Student: The target is a bacterial protein containing a transcriptional coactivator p15 (PC4) C-terminal domain.

Target sequence: MITARVEILKEVFYPFKENGYTLCFQYCTYCFSNNTQQNGYRFIWRRPDGTLQAARGQARIPSVSVLLELVAKALQEGWGANINELSFEDAEEIETET

Starting antibody Fv: VH: QVQLQESGPGLVAPSQSLSITCTVSGFSLTDYGVNWVRQPPGKGLEWLGMITLDGRPLYNSALKSRLSISKDNSKSQVFLKMNSLHTDDTARYYCARPPSSDGGYWGQGTTLTVSS VL: DIVLTQSPASLSASVGETVTITCRASGNVFNVVAWYQQKQGKSPQLLVYYADDLGDGVPSRFSGSGSGTQYSLKINSLQPDDFGSYYCQHGYGNQHTFGGGTKLEIK

Here is the predicted structure of the unmutated complex.
């Protein structure tokens, strides 16, 4: 069984709490027990005491507006741009993997 | 302490290319993006583009065809290249760390004059 | 691309007055707006980030506000050192453009 340790590199948060919980957007390094690592992004809740709520990747995002504000903060800070230069005018057919 | 410093050629002829280097210290380019901004004499600030912490460039759409932004994380350097210079490209060129809760830091800027 | 329209372009005021500078975006920028002060011959300095968060060491007489497409910088009780130029910038999406600037001059 492969396990993972998560190192938080960057974090932004939504300023309005829900029952004392804070929704965060994080850029992380996932360090796997097989000595590999990958960078990635996640949404996660912080409890009122500041600890993270374990959600197995299933953190609820209250609305699209909240999602967009958190992502916009990350974009301004230059975390990384998953910017797709494809447009309908420039697009070729893209095969998706299952 | 966070510092950014631009270094460039100062004077360049029209139709030539500009290369400016931003050397940073007090932080890692793997942890922060860097903006490029210019200011023509007596005029306002113009965003040129940025390099993200994962190495992807963004460009001002009006200038995209002439710009290239890259970095070398191990040397703590960010590079701006601009081709096909015009006299209208005469400006002070800045590199800056994007604003966040960690602050907002600018270099002193370097002046480029494009003149024949 | 989102265009920022900053107003007024210039403003004359006296020490001790309160002034407000506005920045209107052509589309929603989700509160990702920064304000900068630039004194002549100097680099810009951060005043406000994320619409209403004050930068480190910035006096509390500066404040930012707004949401959606409308943003403002307020300067209470102007000091002699506050005269200079002010710029807004948004950081949403792929273009991080500046407003046209506001020159604040002593009356």
């Amino acid at each position: 069984m492969i396990t993972a340790r998560v190192e938080i590199l960057k974090e932004v948060f939504y300023p309005f709490k829900e029952n004392g919980y804070t929704l965060c957007f994080q850029y992380c390094t996932y360090c796997f027990s097989n000595n590999t690592q990958q960078n990635g992004y996640r949404f996660i809740w912080r409890r009122p005491d500041g600890t993270l709520q374990a959600a197995r990747g299933q953190a609820r995002i209250p609305s699209v507006s909240v999602l967009l504000e958190l992502v916009a903060k990350a974009l301004q800070e230059g975390w990384g741009a998953n910017i797709n230069e494809l447009s309908f005018e420039d697009a070729e057919e893209i095969e998706t993997e299952t | 302490q966070v510092q950014l410093q631009e270094s460039g050629p100062g004077l360049v002829a029209p139709s030539q290319s500009l290369s400016i280097t931003c050397t940073v210290s007090g932080f890692s380019l793997t942890d922060y993006g860097v903006n490029w901004v210019r200011q023509p004499p007596g005029k306002g600030l113009e965003w040129l583009g940025m390099i993200t912490l994962d190495g992807r460039p963004l460009y001002n759409s009006a200038l995209k065809s002439r710009l290239s932004i890259s970095k070398d994380n191990s040397k703590s350097q960010v590079f701006l290249k601009m081709n096909s210079l015009h006299t209208d490209d005469t400006a002070r060129y800045y590199c800056a760390r994007p604003p966040s809760s960690d602050g907002g830091y600018w270099g002193q800027g370097t002046t480029l004059t494009v003149s024949s | 691309d989102i265009v920022l329209t900053q107003s007024p372009a210039s403003l004359s005021a006296s020490v001790g007055e309160t002034v407000t500078i506005t920045c209107r975006a052509s589309g929603n920028v989700f509160n990702v707006v920064a304000w900068y002060q630039q004194k002549q011959g100097k680099s810009p300095q951060l005043l406000v980030y994320y619409a209403d968060d004050l930068g480190d060491g910035v006096p509390s007489r500066f404040s930012g506000s707004g949401s959606g497409t409308q943003y403002s910088l307020k300067i209470n009780s102007l000091q002699p050192d506050d005269f200079g130029s002010y710029y807004c910038q948004h950081g949403y999406g792929n273009q991080h453009t500046f407003g046209g600037g506001t020159k604040l001059e002593i009356k």

Tutor: The structures and effects described here are computed predictions, not measurements, and may not reflect real binding.

Student: Numbering each chain sequentially, the first edit is VH R56I. The arginine lies in CDR-H2, against target A81. In what direction, if any, would predicted binding move?

Tutor: Upward, so this becomes the parent. The isoleucine only grazes A81, and VH L53 loses its packing on target G78, so the contacts don't explain the gain.

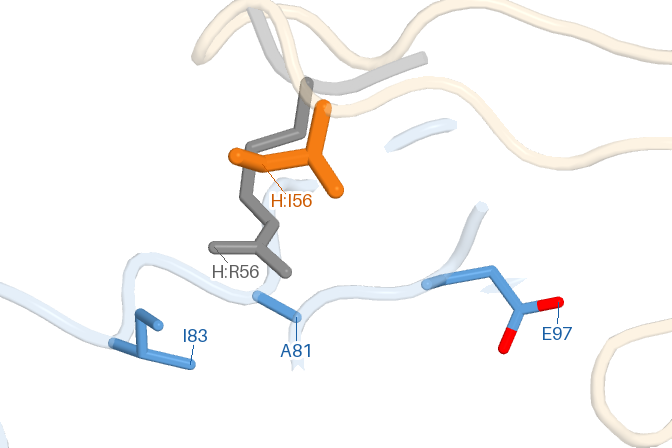
VH R56I near target A81, I83 and E97, with the old side chain gray, the new one orange and target residues blue. Only one of the repeated predictions is pictured each time, with dashes for its possible hydrogen bonds; the discussion ignores those that don't recur across predictions.

Student: Next is VH G33N + VL N31Y. The glycine skims target E77 and G78, while the asparagine packs and hydrogen-bonds with target E69. Where does this variant stand?

Tutor: Far behind the parent, with no reliable pose predicted. Tyrosine may disrupt the E69 bond, or asparagine may crowd VH 33; the two effects can't be separated.

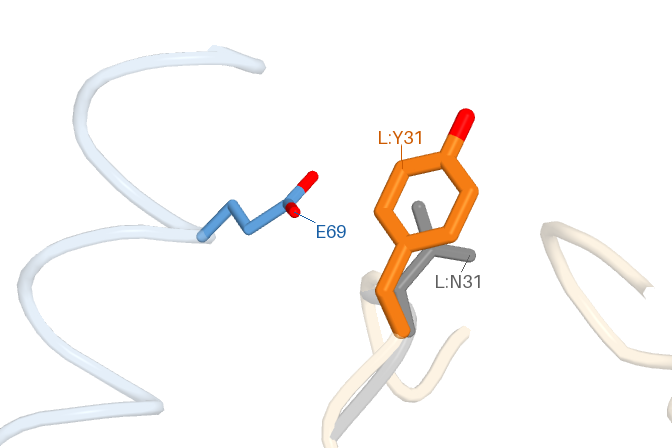
VL N31Y beside target E69, overlaid on the parent's pose.

Student: In VH Y59F + VL Y50N, the VH tyrosine has no lasting contact. The VL one, in CDR-L2, rests on target K73 and E77 and hydrogen-bonds to Q76 and E77. Tighter or looser?

Tutor: Much looser, by prediction, and the model can't place it confidently. I suspect VL Y50N, since asparagine lacks the ring's surface and reach, though it isn't tested alone.

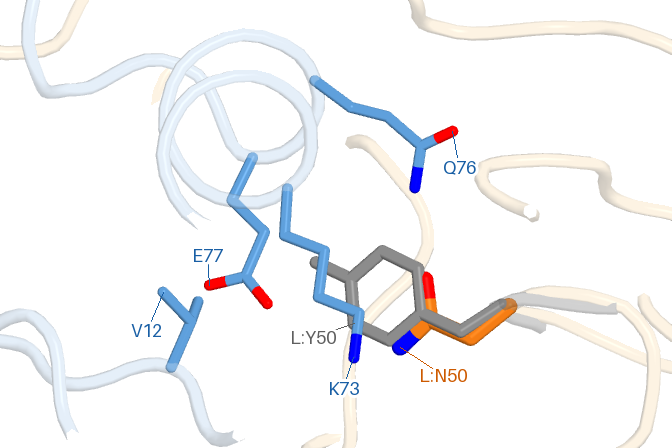
VL Y50N with target V12, K73, Q76 and E77.

Student: Would you expect VH D31M + G33A, both in CDR-H1, to destabilise the complex? The aspartate makes a backbone hydrogen bond to target K10, and the glycine brushes target E77 and G78.

Tutor: No, it is predicted to be stabilised, and both edits carry forward. Methionine keeps the bond and adds packing on target L9, a plausible hydrophobic gain, while alanine still touches only lightly. VH L53 regains target G78, and VL H96 meets target Q76. Neither edit can take sole credit.

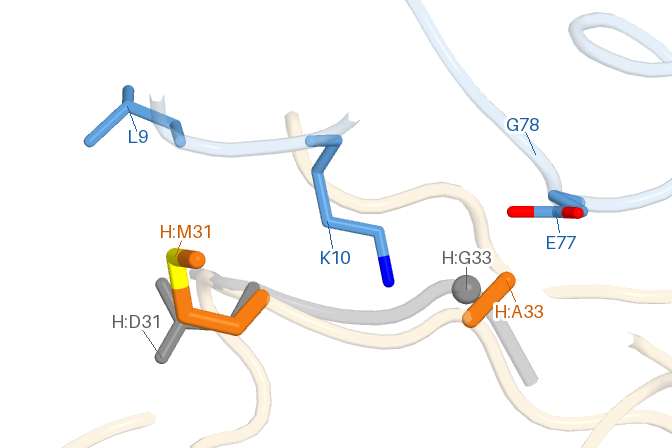
VH D31M + G33A with target L9, K10, E77 and G78.

Student: Is VL G91M favourable or unfavourable? This CDR-L3 glycine just reaches A72, L75 and Q76 on the target's helix.

Tutor: Strongly unfavourable in the model. Methionine packs against Q76, but VH P99 stops doing so, VH I56 leaves target A81, and VH D102 loses its salt bridge to target K10. The bulk probably shifts the antibody, costing more than the few contacts it adds.

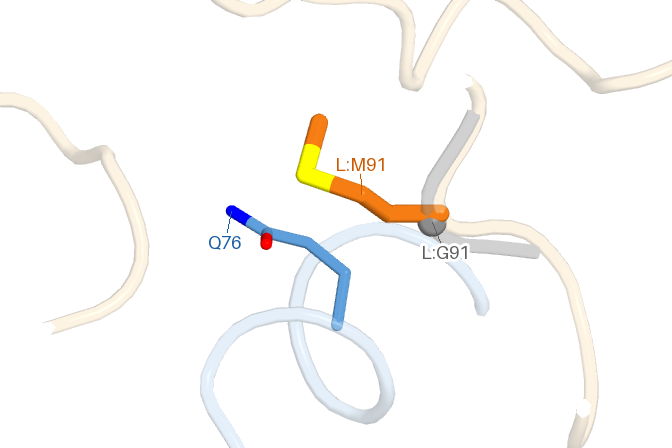
VL G91M beside target Q76.

Student: In which direction does VH I56R + VL V32T push binding? The isoleucine now packs on target A81, and the CDR-L1 valine covers target A72, K73 and Q76.

Tutor: Sharply downward, as computed. Arginine only grazes target N82. Threonine gains a backbone hydrogen bond with Q76 but drops K73, while VH P99 loses its bond to Q76 and the K10 salt bridge breaks. Undoing the first round probably contributes, and a polar threonine may suit this helix face less well.

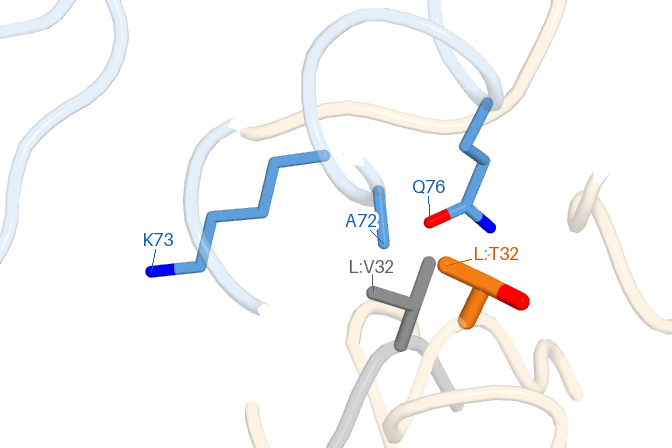
VL V32T with target A72, K73 and Q76.

Student: VH L53, in CDR-H2, packs against target Y27 and G78 and shares a backbone hydrogen bond with G78. Which way would VH L53G move binding?

Tutor: Downward, in the prediction. The backbone bond survives, but the packing goes, along with VH M31's on target L9 and VH I56's on target A81. The leucine side chain seems to help seat these loops.

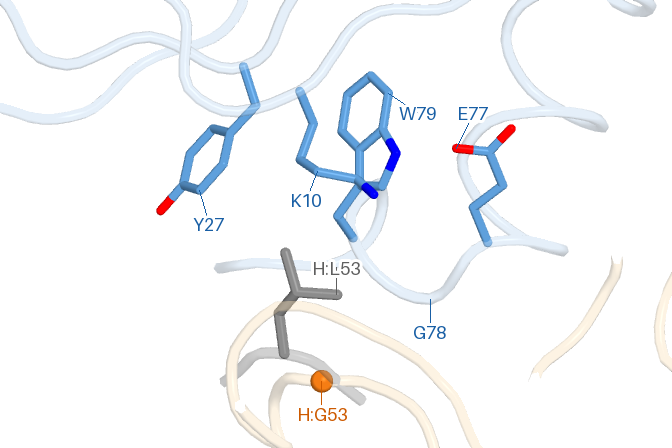
VH L53G with target K10, Y27, E77, G78 and W79.

Student: Where does VL F30L stand relative to the parent? The phenylalanine, in CDR-L1, leans on target L68.

Tutor: About level in predicted binding, so the parent stays. Leucine keeps L68 and reaches target A72, while small gains and losses elsewhere appear to cancel. The aromatic ring seems dispensable.

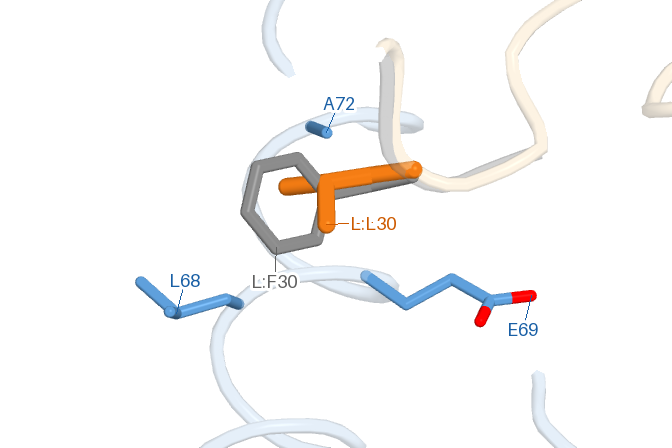
VL F30L with target L68, E69 and A72.

Student: Now VH D102Y + VL F30L + VL D53N + VL N94R. VH D102, in CDR-H3, forms the salt bridge with target K10, VL F30 touches target L68, and the other two have no stable contact. Tighter or looser?

Tutor: Predicted tighter, and all four enter the parent. Tyrosine packs along K10 and hydrogen-bonds to the backbone of target E11, and neighbouring VH S101 picks up target F13. VL L30 keeps L68, VL N53 grazes F13, and VL R94 stays clear. Since VL F30L alone is neutral, the gain probably involves the others. The tyrosine's grip on the target strand is a plausible but unisolated cause.

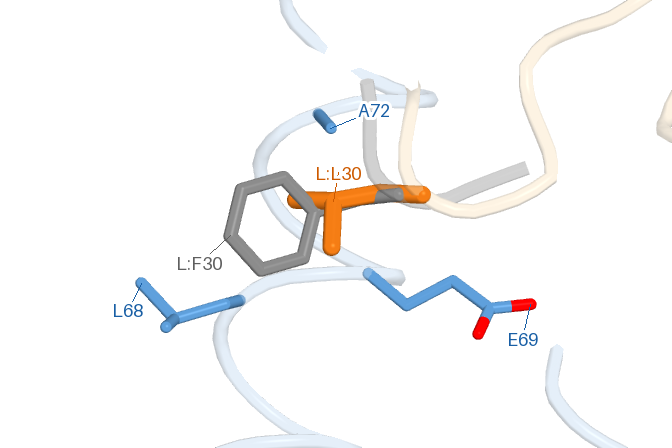
VL F30L in this variant, with target L68, E69 and A72.

Student: Would VH D54S + VL Y50N destabilise the complex? The aspartate touches target A81 and hydrogen-bonds to its backbone. The tyrosine packs on target K73 and E77, bonding to Q76, E77 and the K73 backbone.

Tutor: Yes, severely, by prediction; no trustworthy pose emerges. VL Y50N has now fared this way with two different partners, strengthening my suspicion, although serine could also forfeit the A81 bond.

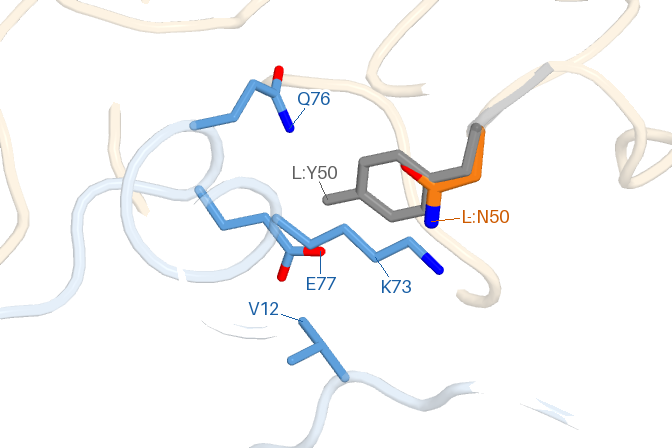
VL Y50N overlaid on the parent's pose, with target V12, K73, Q76 and E77.

Student: Is VL L30H favourable or unfavourable, given that the leucine sits against target L68?

Tutor: Neither; it looks neutral in the model and isn't kept. Histidine also packs on L68, while VH D54 switches its hydrogen bond from target A81 to N82. Three different side chains serve similarly at VL 30, suggesting a tolerant edge of the interface.

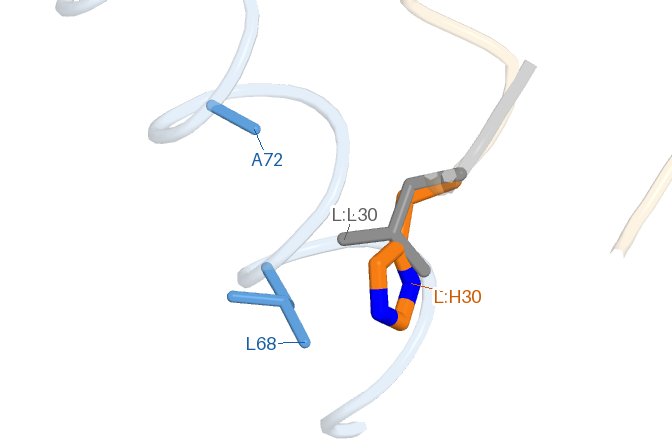
VL L30H with target L68 and A72.

Student: In which direction does VH Y32F + L53F + D54P + P98L push binding? VH Y32 and P98 graze target K10 and Q76 respectively. VH L53 holds target Y27 and G78, and VH D54 bonds to target A81.

Tutor: Far downward, computationally, with no dependable pose. Proline removes the carboxylate and restricts the backbone beside the G78 bond, and phenylalanine may not fit next door, but any of the four could contribute.

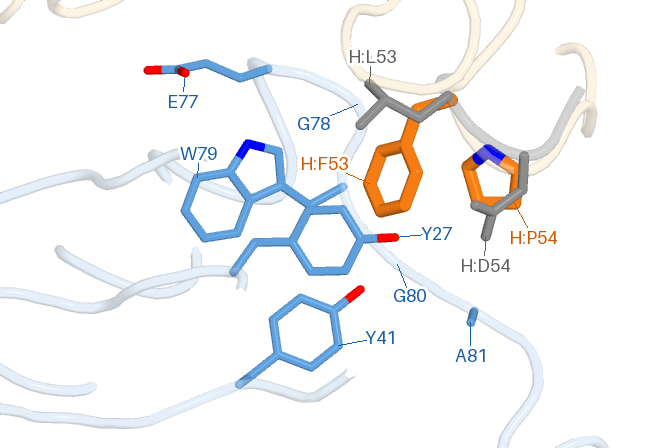
VH L53F + D54P overlaid on the parent's pose, with target Y27, Y41 and E77 through A81.

Student: Take VH Y32F + VH A33G + VH Y102R + VL Y49D. VH Y102 grips target K10 and E11. The rest touch lightly: VH Y32 on target K10, VH A33 on E77 and G78, and framework VL Y49 on F13. Which way does binding move?

Tutor: Steeply down, in the prediction. VH 32 and 33 keep their light contacts, but arginine makes no lasting one, perhaps repelled by K10. VL D49 hydrogen-bonds to target Q76, while VL Y50 loses its bonds to Q76 and target K73. Both disturbances may matter.

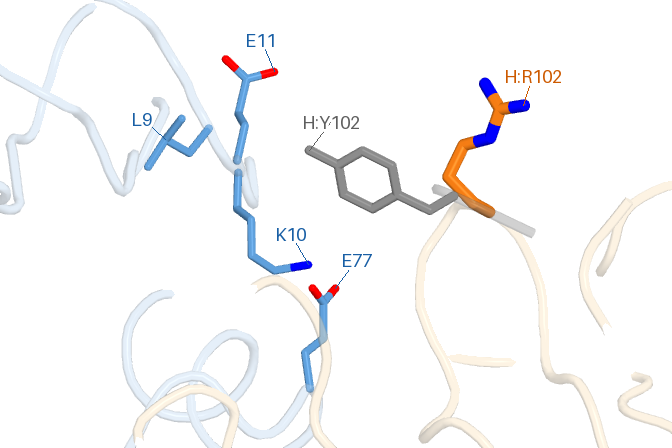
VH Y102R with target L9, K10, E11 and E77.

Student: Where does VH L53D + P98F stand? The leucine contacts target Y27 and G78, and the proline barely reaches target Q76.

Tutor: Behind the parent in predicted binding. Aspartate keeps the G78 backbone bond and adds a salt bridge to target K10, packing on W79 and a bond to the G80 backbone, but gives up Y27. Phenylalanine only skims Q76, and VH P99 loses its packing there. Burying a charge may cost more than the new bonds repay, or the CDR-H3 edit may be responsible.

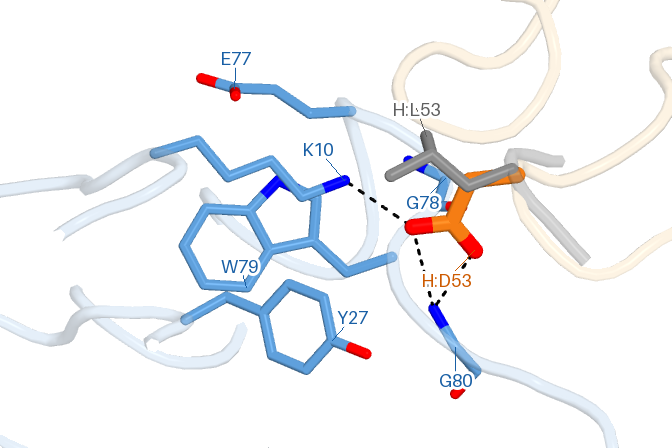
VH L53D with target K10, Y27 and E77 through G80.

Student: Consider VH Y32M + VH S100I + VL Y49I + VL N53G. The serine packs against target E77, VH Y32 brushes target K10, and both VL residues brush target F13. Tighter or looser?

Tutor: Much looser, as modelled. Methionine and VH I100 keep their predecessors' contacts, but both VL positions leave F13. So does VH S101, and VH Y102 stops packing on K10. A weakened hold on this strand probably outweighs the added packing around target E77 and G78, though no edit is isolated.

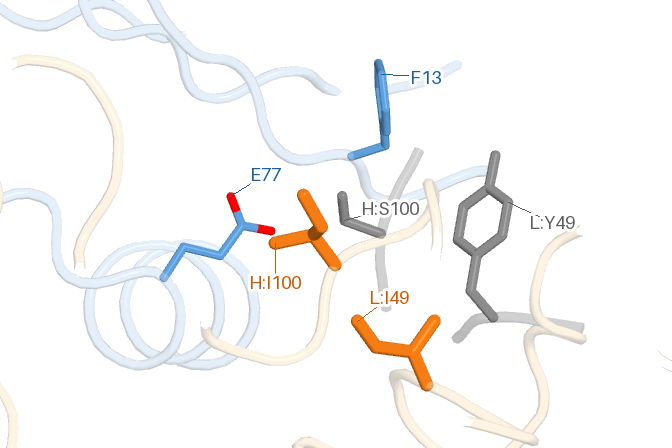
VH S100I + VL Y49I with target F13 and E77.

Student: Would VH Y32F + VH T52S + VH S100R + VL Y50R destabilise the complex? In order, the old residues graze target K10, pack on G78, pack on E77, and engage K73, Q76 and E77.

Tutor: Yes, heavily, according to the model, which finds no convincing pose. Two arginines might seem to suit E77, but they may crowd it and bring positive charge near target K10 and K73. Every variant replacing VL Y50 loses its pose, though always alongside other edits.

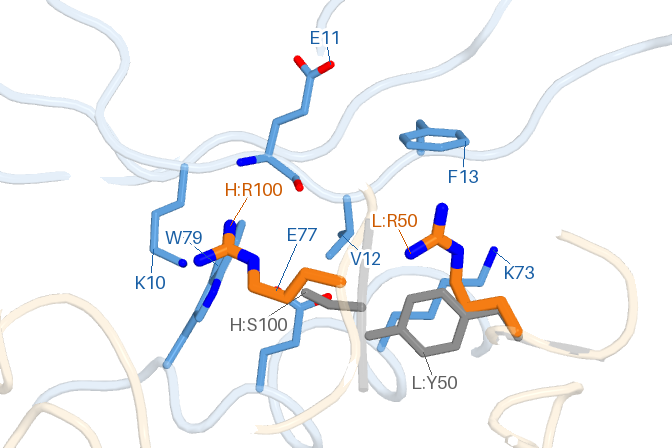
VL Y50R + VH S100R overlaid on the parent's pose, with target K10 through F13, K73, E77 and W79.

Student: Which design is best overall, and what does this target want?

Tutor: The parent from round nine, carrying VH D31M + G33A + R56I + D102Y and VL F30L + D53N + N94R. It is predicted to bind far better than the start, with a confidently modelled interface.

Final sequence: VH: QVQLQESGPGLVAPSQSLSITCTVSGFSLTMYAVNWVRQPPGKGLEWLGMITLDGIPLYNSALKSRLSISKDNSKSQVFLKMNSLHTDDTARYYCARPPSSYGGYWGQGTTLTVSS VL: DIVLTQSPASLSASVGETVTITCRASGNVLNVVAWYQQKQGKSPQLLVYYADNLGDGVPSRFSGSGSGTQYSLKINSLQPDDFGSYYCQHGYGRQHTFGGGTKLEIK

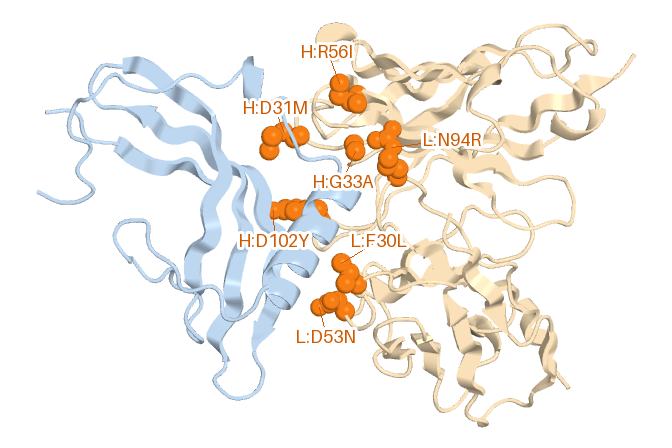
The whole final complex, target pale blue and binder pale orange, with side chains changed from the start as orange spheres.

Tutor: On the target's helix, the predictions favor tyrosine at VL 50, packing and hydrogen-bonding around K73, Q76 and E77. VL N31 pairs with E69, VL V32 covers A72 and Q76, and compact VH P99 and S100 meet Q76 and E77. VL 30 accepts phenylalanine, leucine or histidine against L68.

At the target's following loop, they favor leucine at VH 53 against Y27 and G78, with VH D54 bonding to A81 and isoleucine rather than arginine at VH 56. Along the target strand from L9 to F13, the best design uses large uncharged side chains, VH M31 and Y102, that combine packing with hydrogen bonds.

They disfavor bulk at VL 91 and stripping the side chain from VH 53. With less certainty, because those edits come in groups, they also argue against replacing VL Y50, putting proline at VH 54 or bringing arginine close to target K10.